Minibinder mutations against a mycolyltransferase

The target was a mycolyltransferase from Mycobacteriaceae, possibly a single domain of it.

Target sequence: MLSGAPTTVSAPGVGEVTLDGATAEAYQKAGGEAALGAPTAQPQQIGDGTAVAFTNGTIYSSPSTGAHVVRGEILRAYLAAGGPTGELGFPTGEQTESGGGPTVSGGGWTSPFQNGTVSWVNKGNGVFGATVSAK

Starting binder sequence: GRELSKEEKELHKIINEYIKEIKKEKKEKGEDEPVRQIFLLVSKGIYILYIVTYDPKENTVTIEIIEFPADN

Predicted structure:
Amino acid sequence: MLSGAPTTVSAPGVGEVTLDGATAEAYQKAGGEAALGAPTAQPQQIGDGTAVAFTNGTIYSSPSTGAHVVRGEILRAYLAAGGPTGELGFPTGEQTESGGGPTVSGGGWTSPFQNGTVSWVNKGNGVFGATVSAK
Amino acid sequence: GRELSKEEKELHKIINEYIKEIKKEKKEKGEDEPVRQIFLLVSKGIYILYIVTYDPKENTVTIEIIEFPADN
Repeated sequence: MLSGAPTTVSAPGVGEVTLDGATAEAYQKAGGEAALGAPTAQPQQIGDGTAVAFTNGTIYSSPSTGAHVVRGEILRAYLAAGGPTGELGFPTGEQTESGGGPTVSGGGWTSPFQNGTVSWVNKGNGVFGATVSAK
Repeated sequence: GRELSKEEKELHKIINEYIKEIKKEKKEKGEDEPVRQIFLLVSKGIYILYIVTYDPKENTVTIEIIEFPADN
């Protein structure tokens, strides 16, 4: 255990869920239960990493990338691309505004992954689309 | 966002297998022309368009996903 202490969270319909230190730290940084809600399943092992699904997002963690939150339309597109075992791999950071932000045509939010990005982009005229770009 | 339907999950598996296959095929044949494949799902009053592009020269996969109501 090289990152923060493990934390146990009580989850309706799931029971007690123990978050490892890295996941627990990411959960709290994201705003904890108030922001992400409670876990919706027990943690899943994925290769040498983990995934913990919450009401409002999922935290993916691996030794090489650390723990990061993926949520909203970016999470939906990430899962369409196969999630952590797909072309993108694990997330490497949190989403950030891009291209002047979501109110500007061509702007939106972008989340980084091991092999690429997922963006939720304002295409103009009130239309948004998700874009996965992976090498 | 909304919950993924069973149909969406099934199509995602098909798309991911397609991506693995087309990347392998293009590399094995030495082809460098981009390929584009479109998938359309109609589920529970929603049309979901997936535009999948693989560019062998850049070794880049792009998936653009656009949802709109079925009554358009």

Every structure and binding outcome described here was predicted by computer, and none was measured.

The first mutant changed the binder's glutamate 8 to arginine. Relative to the starting design, it was predicted to bind worse. Glu8, in the first helix, had formed a salt bridge with target Arg76, which the new arginine only grazed. Replacing an opposite charge with a like one probably explained the decline. The binder also lost Glu67's salt bridge to Arg76 and Asn16's hydrogen bonds to the backbone of target Ala80 and Gly82.

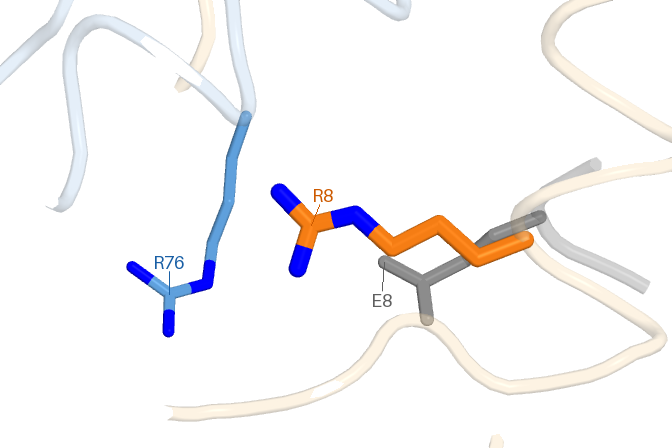
Glutamate 8 to arginine beside target Arg76, with the old side chain in gray, the new one in orange and the target in blue. These views use one predicted model apiece and draw its polar contacts as dashes; the text goes by what most predictions agree on, which may be fewer bonds.

The next mutant combined histidine 12 to glutamate, isoleucine 19 to valine and valine 61 to isoleucine, and predicted binding moved downward. Glu12 kept the histidine's packing against target Ala80 and added a salt bridge to Arg76. Val19 still lay against target Glu87, and Ile61 kept the backbone hydrogen bond to Ala134. However, binder Arg2 lost its hold on Arg76, and Leu4 came away from target Leu79. No single mutation could be blamed.

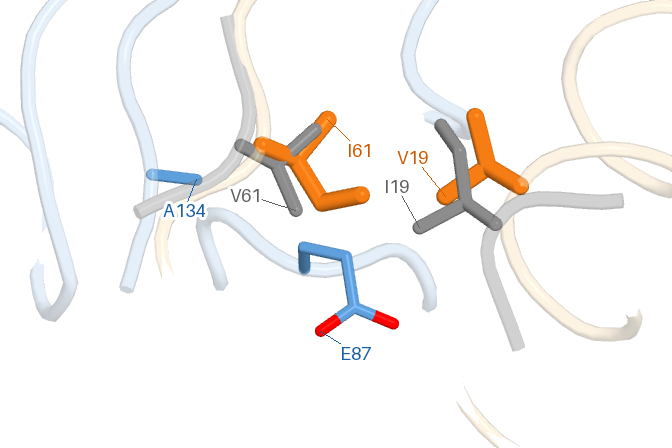
Valine 61 to isoleucine and isoleucine 19 to valine, with target Glu87 and Ala134.

Changing lysine 23 to aspartate was expected to make binding much weaker. Lys23, in the first helix, had rested against target Glu87 and formed a salt bridge with it. The mutant could not be placed reliably on the target. A short, negative side chain would both lose the lysine's reach and repel the glutamate.

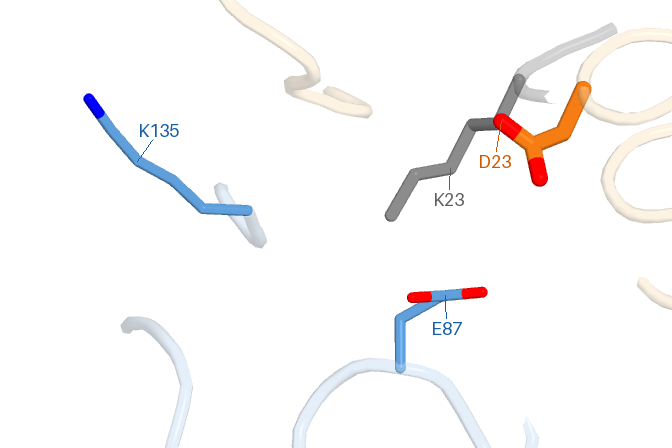
Lysine 23 to aspartate, with target Glu87 and Lys135.

When isoleucine 63 was changed to glutamate, predicted binding went down sharply. Ile63, in the third strand, had packed against target Ala81 and Val132 while its backbone hydrogen-bonded to Val132. No dependable binding arrangement emerged, probably because a charged group is costly to bury among such nonpolar neighbours.

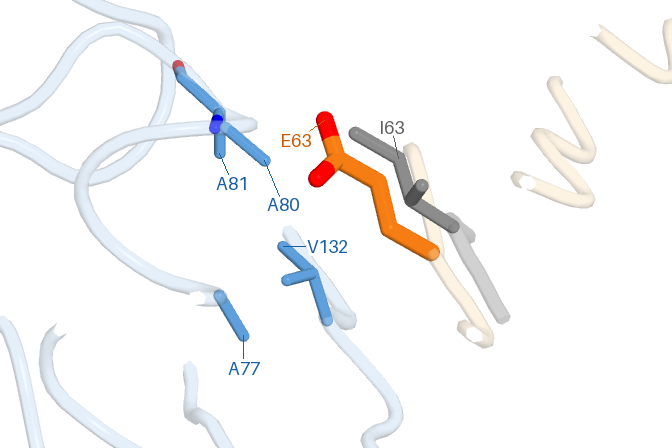
Isoleucine 63 to glutamate, overlaid on the earlier design's pose, with target Ala77, Ala80, Ala81 and Val132.

Glutamate 64 to methionine was a large setback in the predictions. Met64 still packed against target Lys123 but could not form the glutamate's salt bridge with it. Farther away, binder Arg2 and Asn16 lost hydrogen bonds to target Arg76 and Ala80, and Ile19 left Glu87. This suggested a disturbance reaching beyond the missing charge.

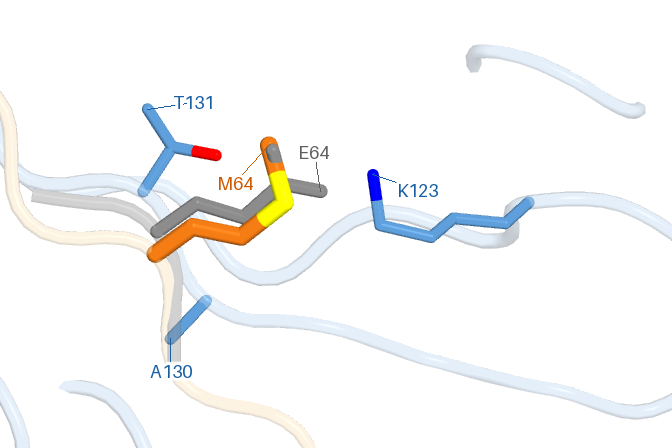
Glutamate 64 to methionine, with target Lys123, Ala130 and Thr131.

With isoleucine 65 to tyrosine, modelled binding deteriorated greatly versus the current lead, still the starting design. Ile65, in the third strand, had sat against target Ala77 and made a backbone hydrogen bond with Ala130. The mutant's position on the target was uncertain. A large ring tipped with a hydroxyl may have been too bulky and polar for this spot.

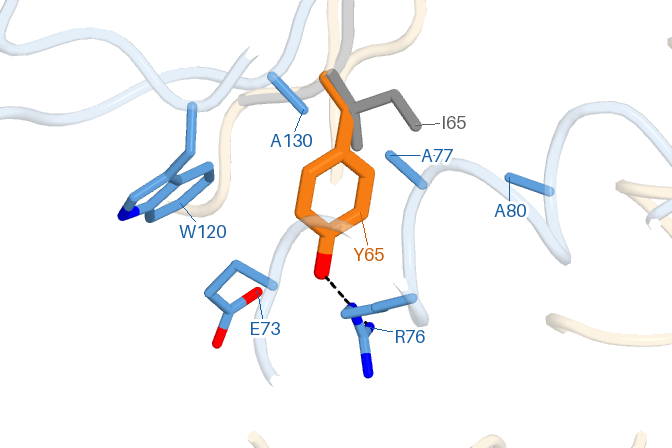
Isoleucine 65 to tyrosine, with target Glu73, Arg76, Ala77, Ala80, Trp120 and Ala130.

Relative to the current lead, isoleucine 65 to leucine probably bound worse, according to the model. Leucine kept the isoleucine's contacts and added packing against target Ala130, but binder Asn16 lost its hydrogen bonds to Ala80 and Gly82. Leucine is the same size as isoleucine and branches farther from the backbone, so shape seemed to matter here.

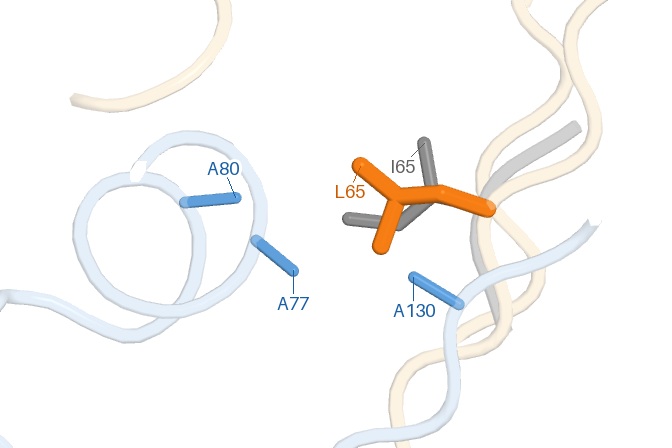
Isoleucine 65 to leucine, with target Ala77, Ala80 and Ala130.

For isoleucine 65 to phenylalanine, the direction of predicted binding was downward. The ring packed against target Ala80 and Ala130 as well as Ala77, and the backbone hydrogen bond survived. Yet binder Arg2 and Asn16 lost their hydrogen bonds to target Arg76 and Gly82. The extra bulk may have won local contact at the expense of the overall fit.

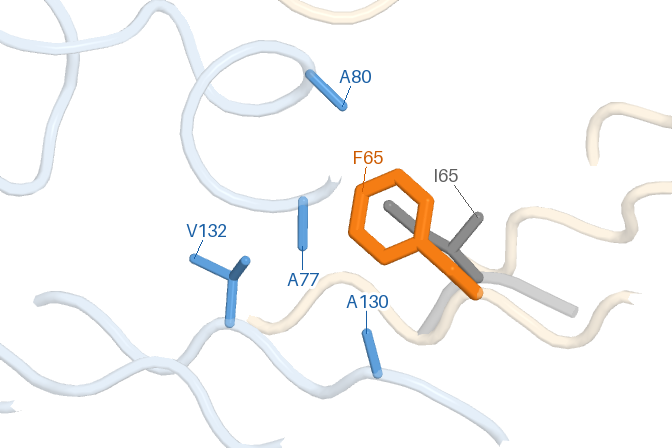
Isoleucine 65 to phenylalanine, with target Ala77, Ala80, Ala130 and Val132.

Introducing isoleucine 63 to threonine was expected to weaken binding greatly. No trustworthy complex was obtained. Threonine branches like isoleucine but is smaller and polar, so it probably could not replace the packing against target Ala81 and Val132. As with glutamate, the result suggested a need for a hydrophobic side chain.

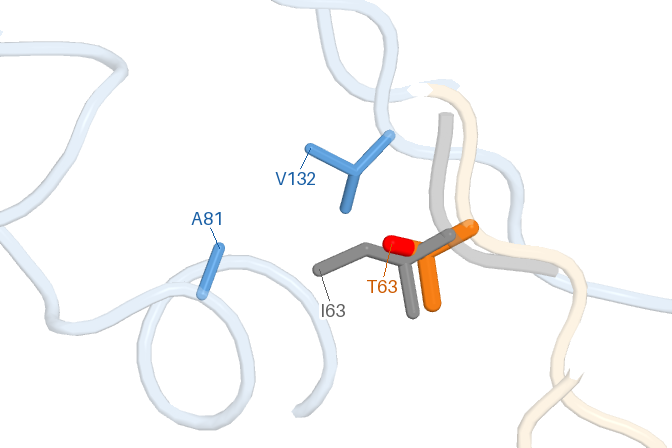
Isoleucine 63 to threonine, overlaid on the earlier design's pose, with target Ala81 and Val132.

When histidine 12 to tryptophan, isoleucine 19 to tyrosine and isoleucine 65 to leucine were made together, predicted binding fell steeply. The original residues had packed against target Ala80, Glu87 and Ala77, respectively, whereas the mutant had no well-defined placement. Leucine alone had been less damaging, so the larger aromatic side chains probably added to the harm, although their effects could not be separated.

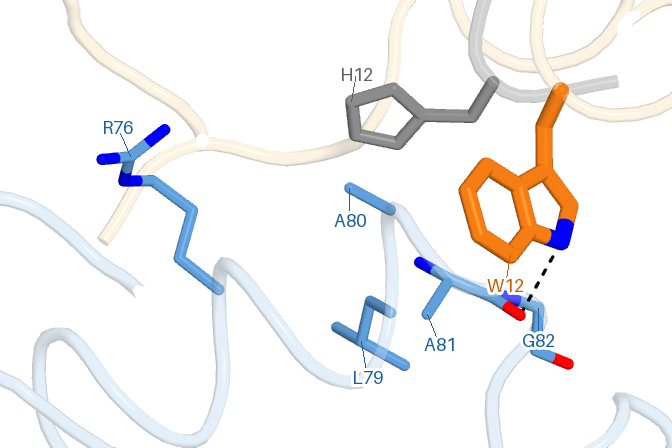
Histidine 12 to tryptophan, with target Arg76, Leu79, Ala80, Ala81 and Gly82.

Threonine 62 to isoleucine was a predicted improvement, and this mutant became the current lead. Thr62, in the third strand, had brushed target Thr131 and Val132, and isoleucine extended that light contact to Ser133. The salt bridges from binder Glu64 to Lys123 and from Glu67 to Arg76 disappeared, so the contacts did not readily explain the gain. Isoleucine suits strands and may have steadied this one.

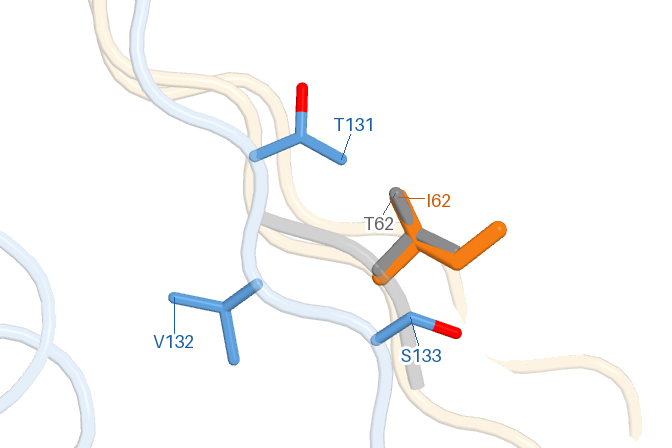
Threonine 62 to isoleucine, with target Thr131, Val132 and Ser133.

With isoleucine 66 to methionine, computed binding improved over the current lead, and the mutation was carried forward alongside Ile62. This third-strand position traded a faint contact with target Phe128 for an equally faint one with Gly129, too little to account for the result. In the new lead, binder Ile62 packed against target Ser133.

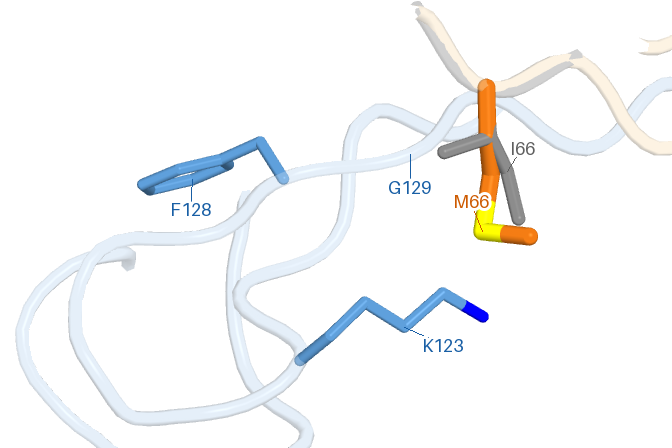
Isoleucine 66 to methionine, with target Lys123, Phe128 and Gly129.

Relative to the current lead, isoleucine 65 to asparagine was predicted to bind far worse. The model found no convincing way to seat it on the target. A small polar amide was probably a poor substitute for isoleucine against the methyl group of target Ala77. Nonpolar replacements at this position had been less harmful than those bearing polar groups.

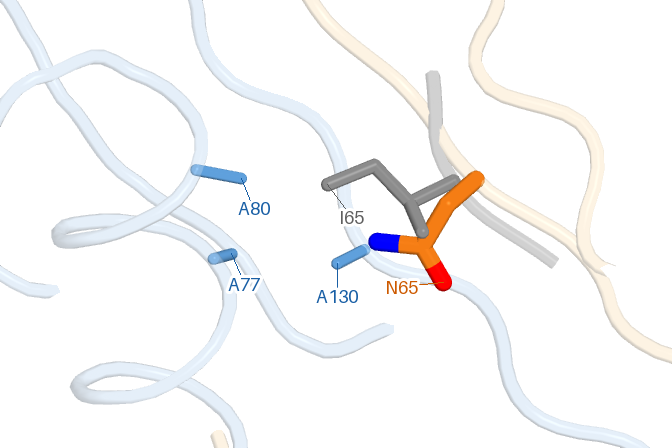
Isoleucine 65 to asparagine, overlaid on the earlier design's pose, with target Ala77, Ala80 and Ala130.

Arginine 2 to glutamine, tyrosine 50 to arginine and isoleucine 62 to proline together sent predicted binding far downward. Arg2 had packed against target Arg76 and made a backbone hydrogen bond to it, despite their like charges. Tyr50, in the second strand, had grazed Ala80, and Ile62 had rested on Ser133. The mutant gave no reliable complex. Proline tends to disrupt strands and was a plausible cause, but it was not tested alone.

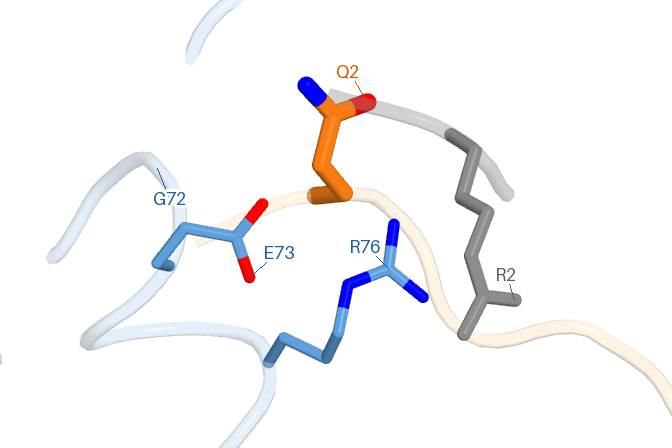
Arginine 2 to glutamine, overlaid on the earlier design's pose, with target Gly72, Glu73 and Arg76.

Adding glutamate 8 to glutamine, glutamate 58 to leucine and isoleucine 62 to valine was expected to make binding much weaker. Neutral Gln8 lost the salt bridge to target Arg76, loop residue 58 lost its slight touch on Lys135, and the shorter Val62 only skimmed Ser133 and its neighbours. Binder Arg2 gained a salt bridge to target Glu73, and Ile65 gained packing on Ala130, without compensating. The loss at position 8 echoed the arginine mutant, though its share was unknown.

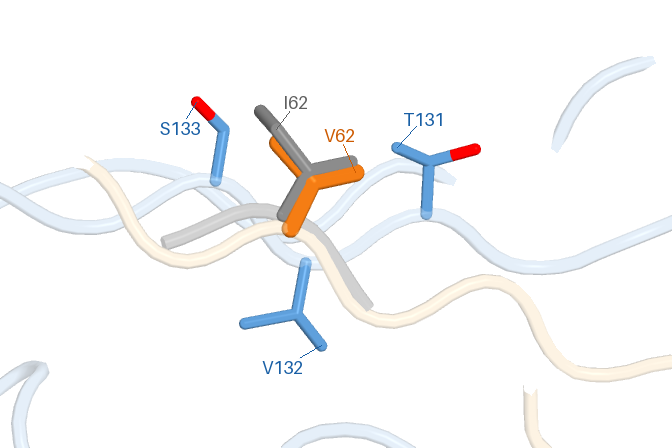
Isoleucine 62 to valine, with target Thr131, Val132 and Ser133.

When lysine 20 to arginine, isoleucine 51 to asparagine and threonine 60 to isoleucine were made together, predicted binding went up, and all three entered the current lead. Positions 20 and 51 had no persistent target contact before or after. Thr60, in the third strand, had lightly touched target Ser133, Ala134 and Lys135, whereas Ile60 packed against Lys135, whose long carbon chain can suit a hydrophobic partner. The combination did not establish which mutation helped.

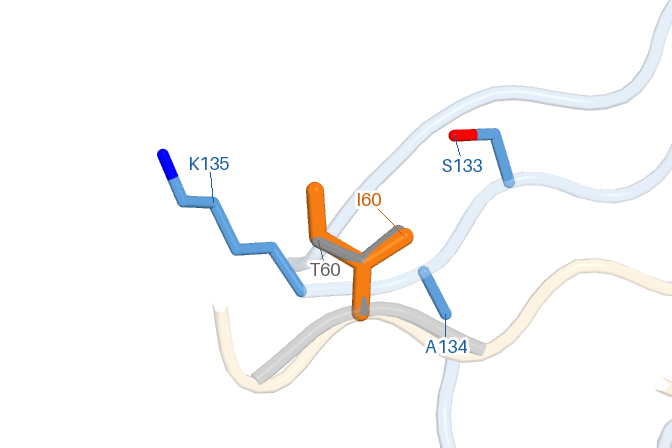
Threonine 60 to isoleucine, with target Ser133, Ala134 and Lys135.

Valine 61 to alanine was a major predicted setback. Val61 had made a backbone hydrogen bond with target Ala134, and the mutant could not be positioned with any certainty. Alanine has the same backbone groups, so the effect was probably indirect. It favors strands less than valine or the isoleucine tried earlier, both of which had supported that bond.

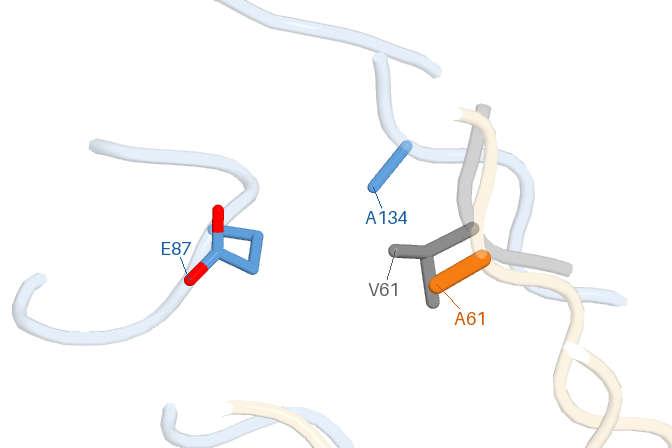
Valine 61 to alanine, with target Glu87 and Ala134.

With histidine 12 to methionine, modelled binding deteriorated sharply versus the current lead. Methionine kept the histidine's packing against target Ala80 and also reached Leu79, while binder Asn16 stopped packing against Ala81. These modest changes did not explain so large a decline.

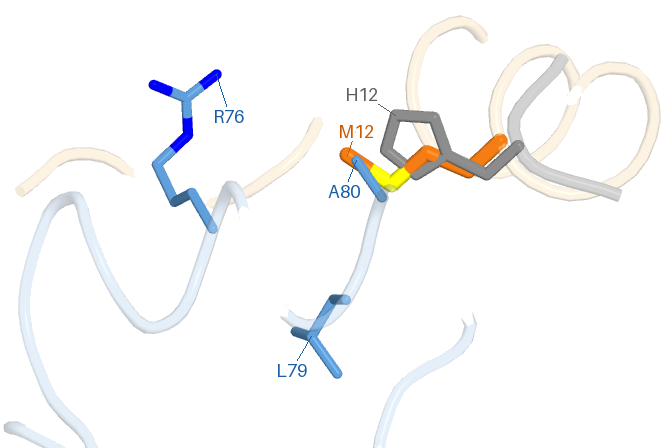
Histidine 12 to methionine, with target Arg76, Leu79 and Ala80.

The best design overall carried lysine 20 to arginine, isoleucine 51 to asparagine, threonine 60 to isoleucine, threonine 62 to isoleucine and isoleucine 66 to methionine. It was predicted to bind far better than the starting design, with a confidently modelled interface.

Final binder sequence: GRELSKEEKELHKIINEYIREIKKEKKEKGEDEPVRQIFLLVSKGIYILYNVTYDPKENIVIIEIMEFPADN

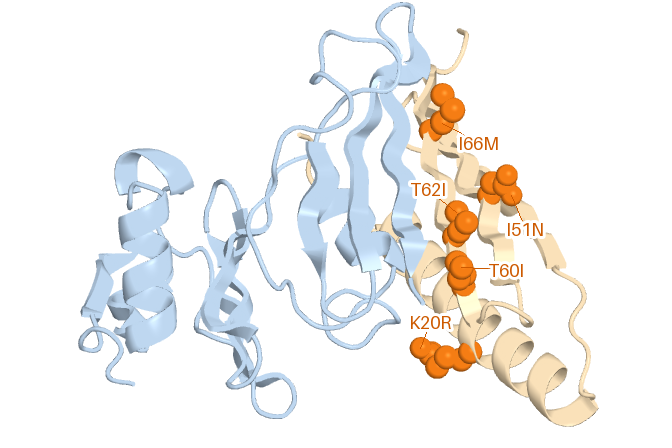
The whole final complex, with the target in pale blue, the binder in pale orange and the side chains that differ from the start as orange spheres.

The predictions favored a binder whose third strand paired with the target's, through backbone hydrogen bonds from Val61, Ile63 and Ile65 to target Ala134, Val132 and Ala130. Branched hydrophobic side chains suited this strand: valine at 61, isoleucine at 63 against target Ala81 and Val132, and isoleucine at 65 against Ala77. The gains came nearby, from isoleucine at 62, methionine at 66 and the combination that included isoleucine at 60. Glutamate was preferred to methionine at 64, although its salt bridge proved dispensable.

Along the binder's first helix, the predictions favored complementary charges, with acidic Glu8 facing target Arg76 and basic Lys23 facing Glu87. Between them, His12 packed on target Ala80, Asn16 hydrogen-bonded to that residue's backbone, and Ile19 lay against Glu87. Ahead of the helix, binder Arg2 and Leu4 rested against target Arg76 and Leu79.

The predictions disfavored charge reversals at 8 or 23, polar side chains at 63 or 65, leucine or aromatic rings at 65, alanine at 61 and methionine at 12. An added local contact was a poor guide by itself, since several mutants that gained one lost contacts elsewhere and were predicted to bind worse.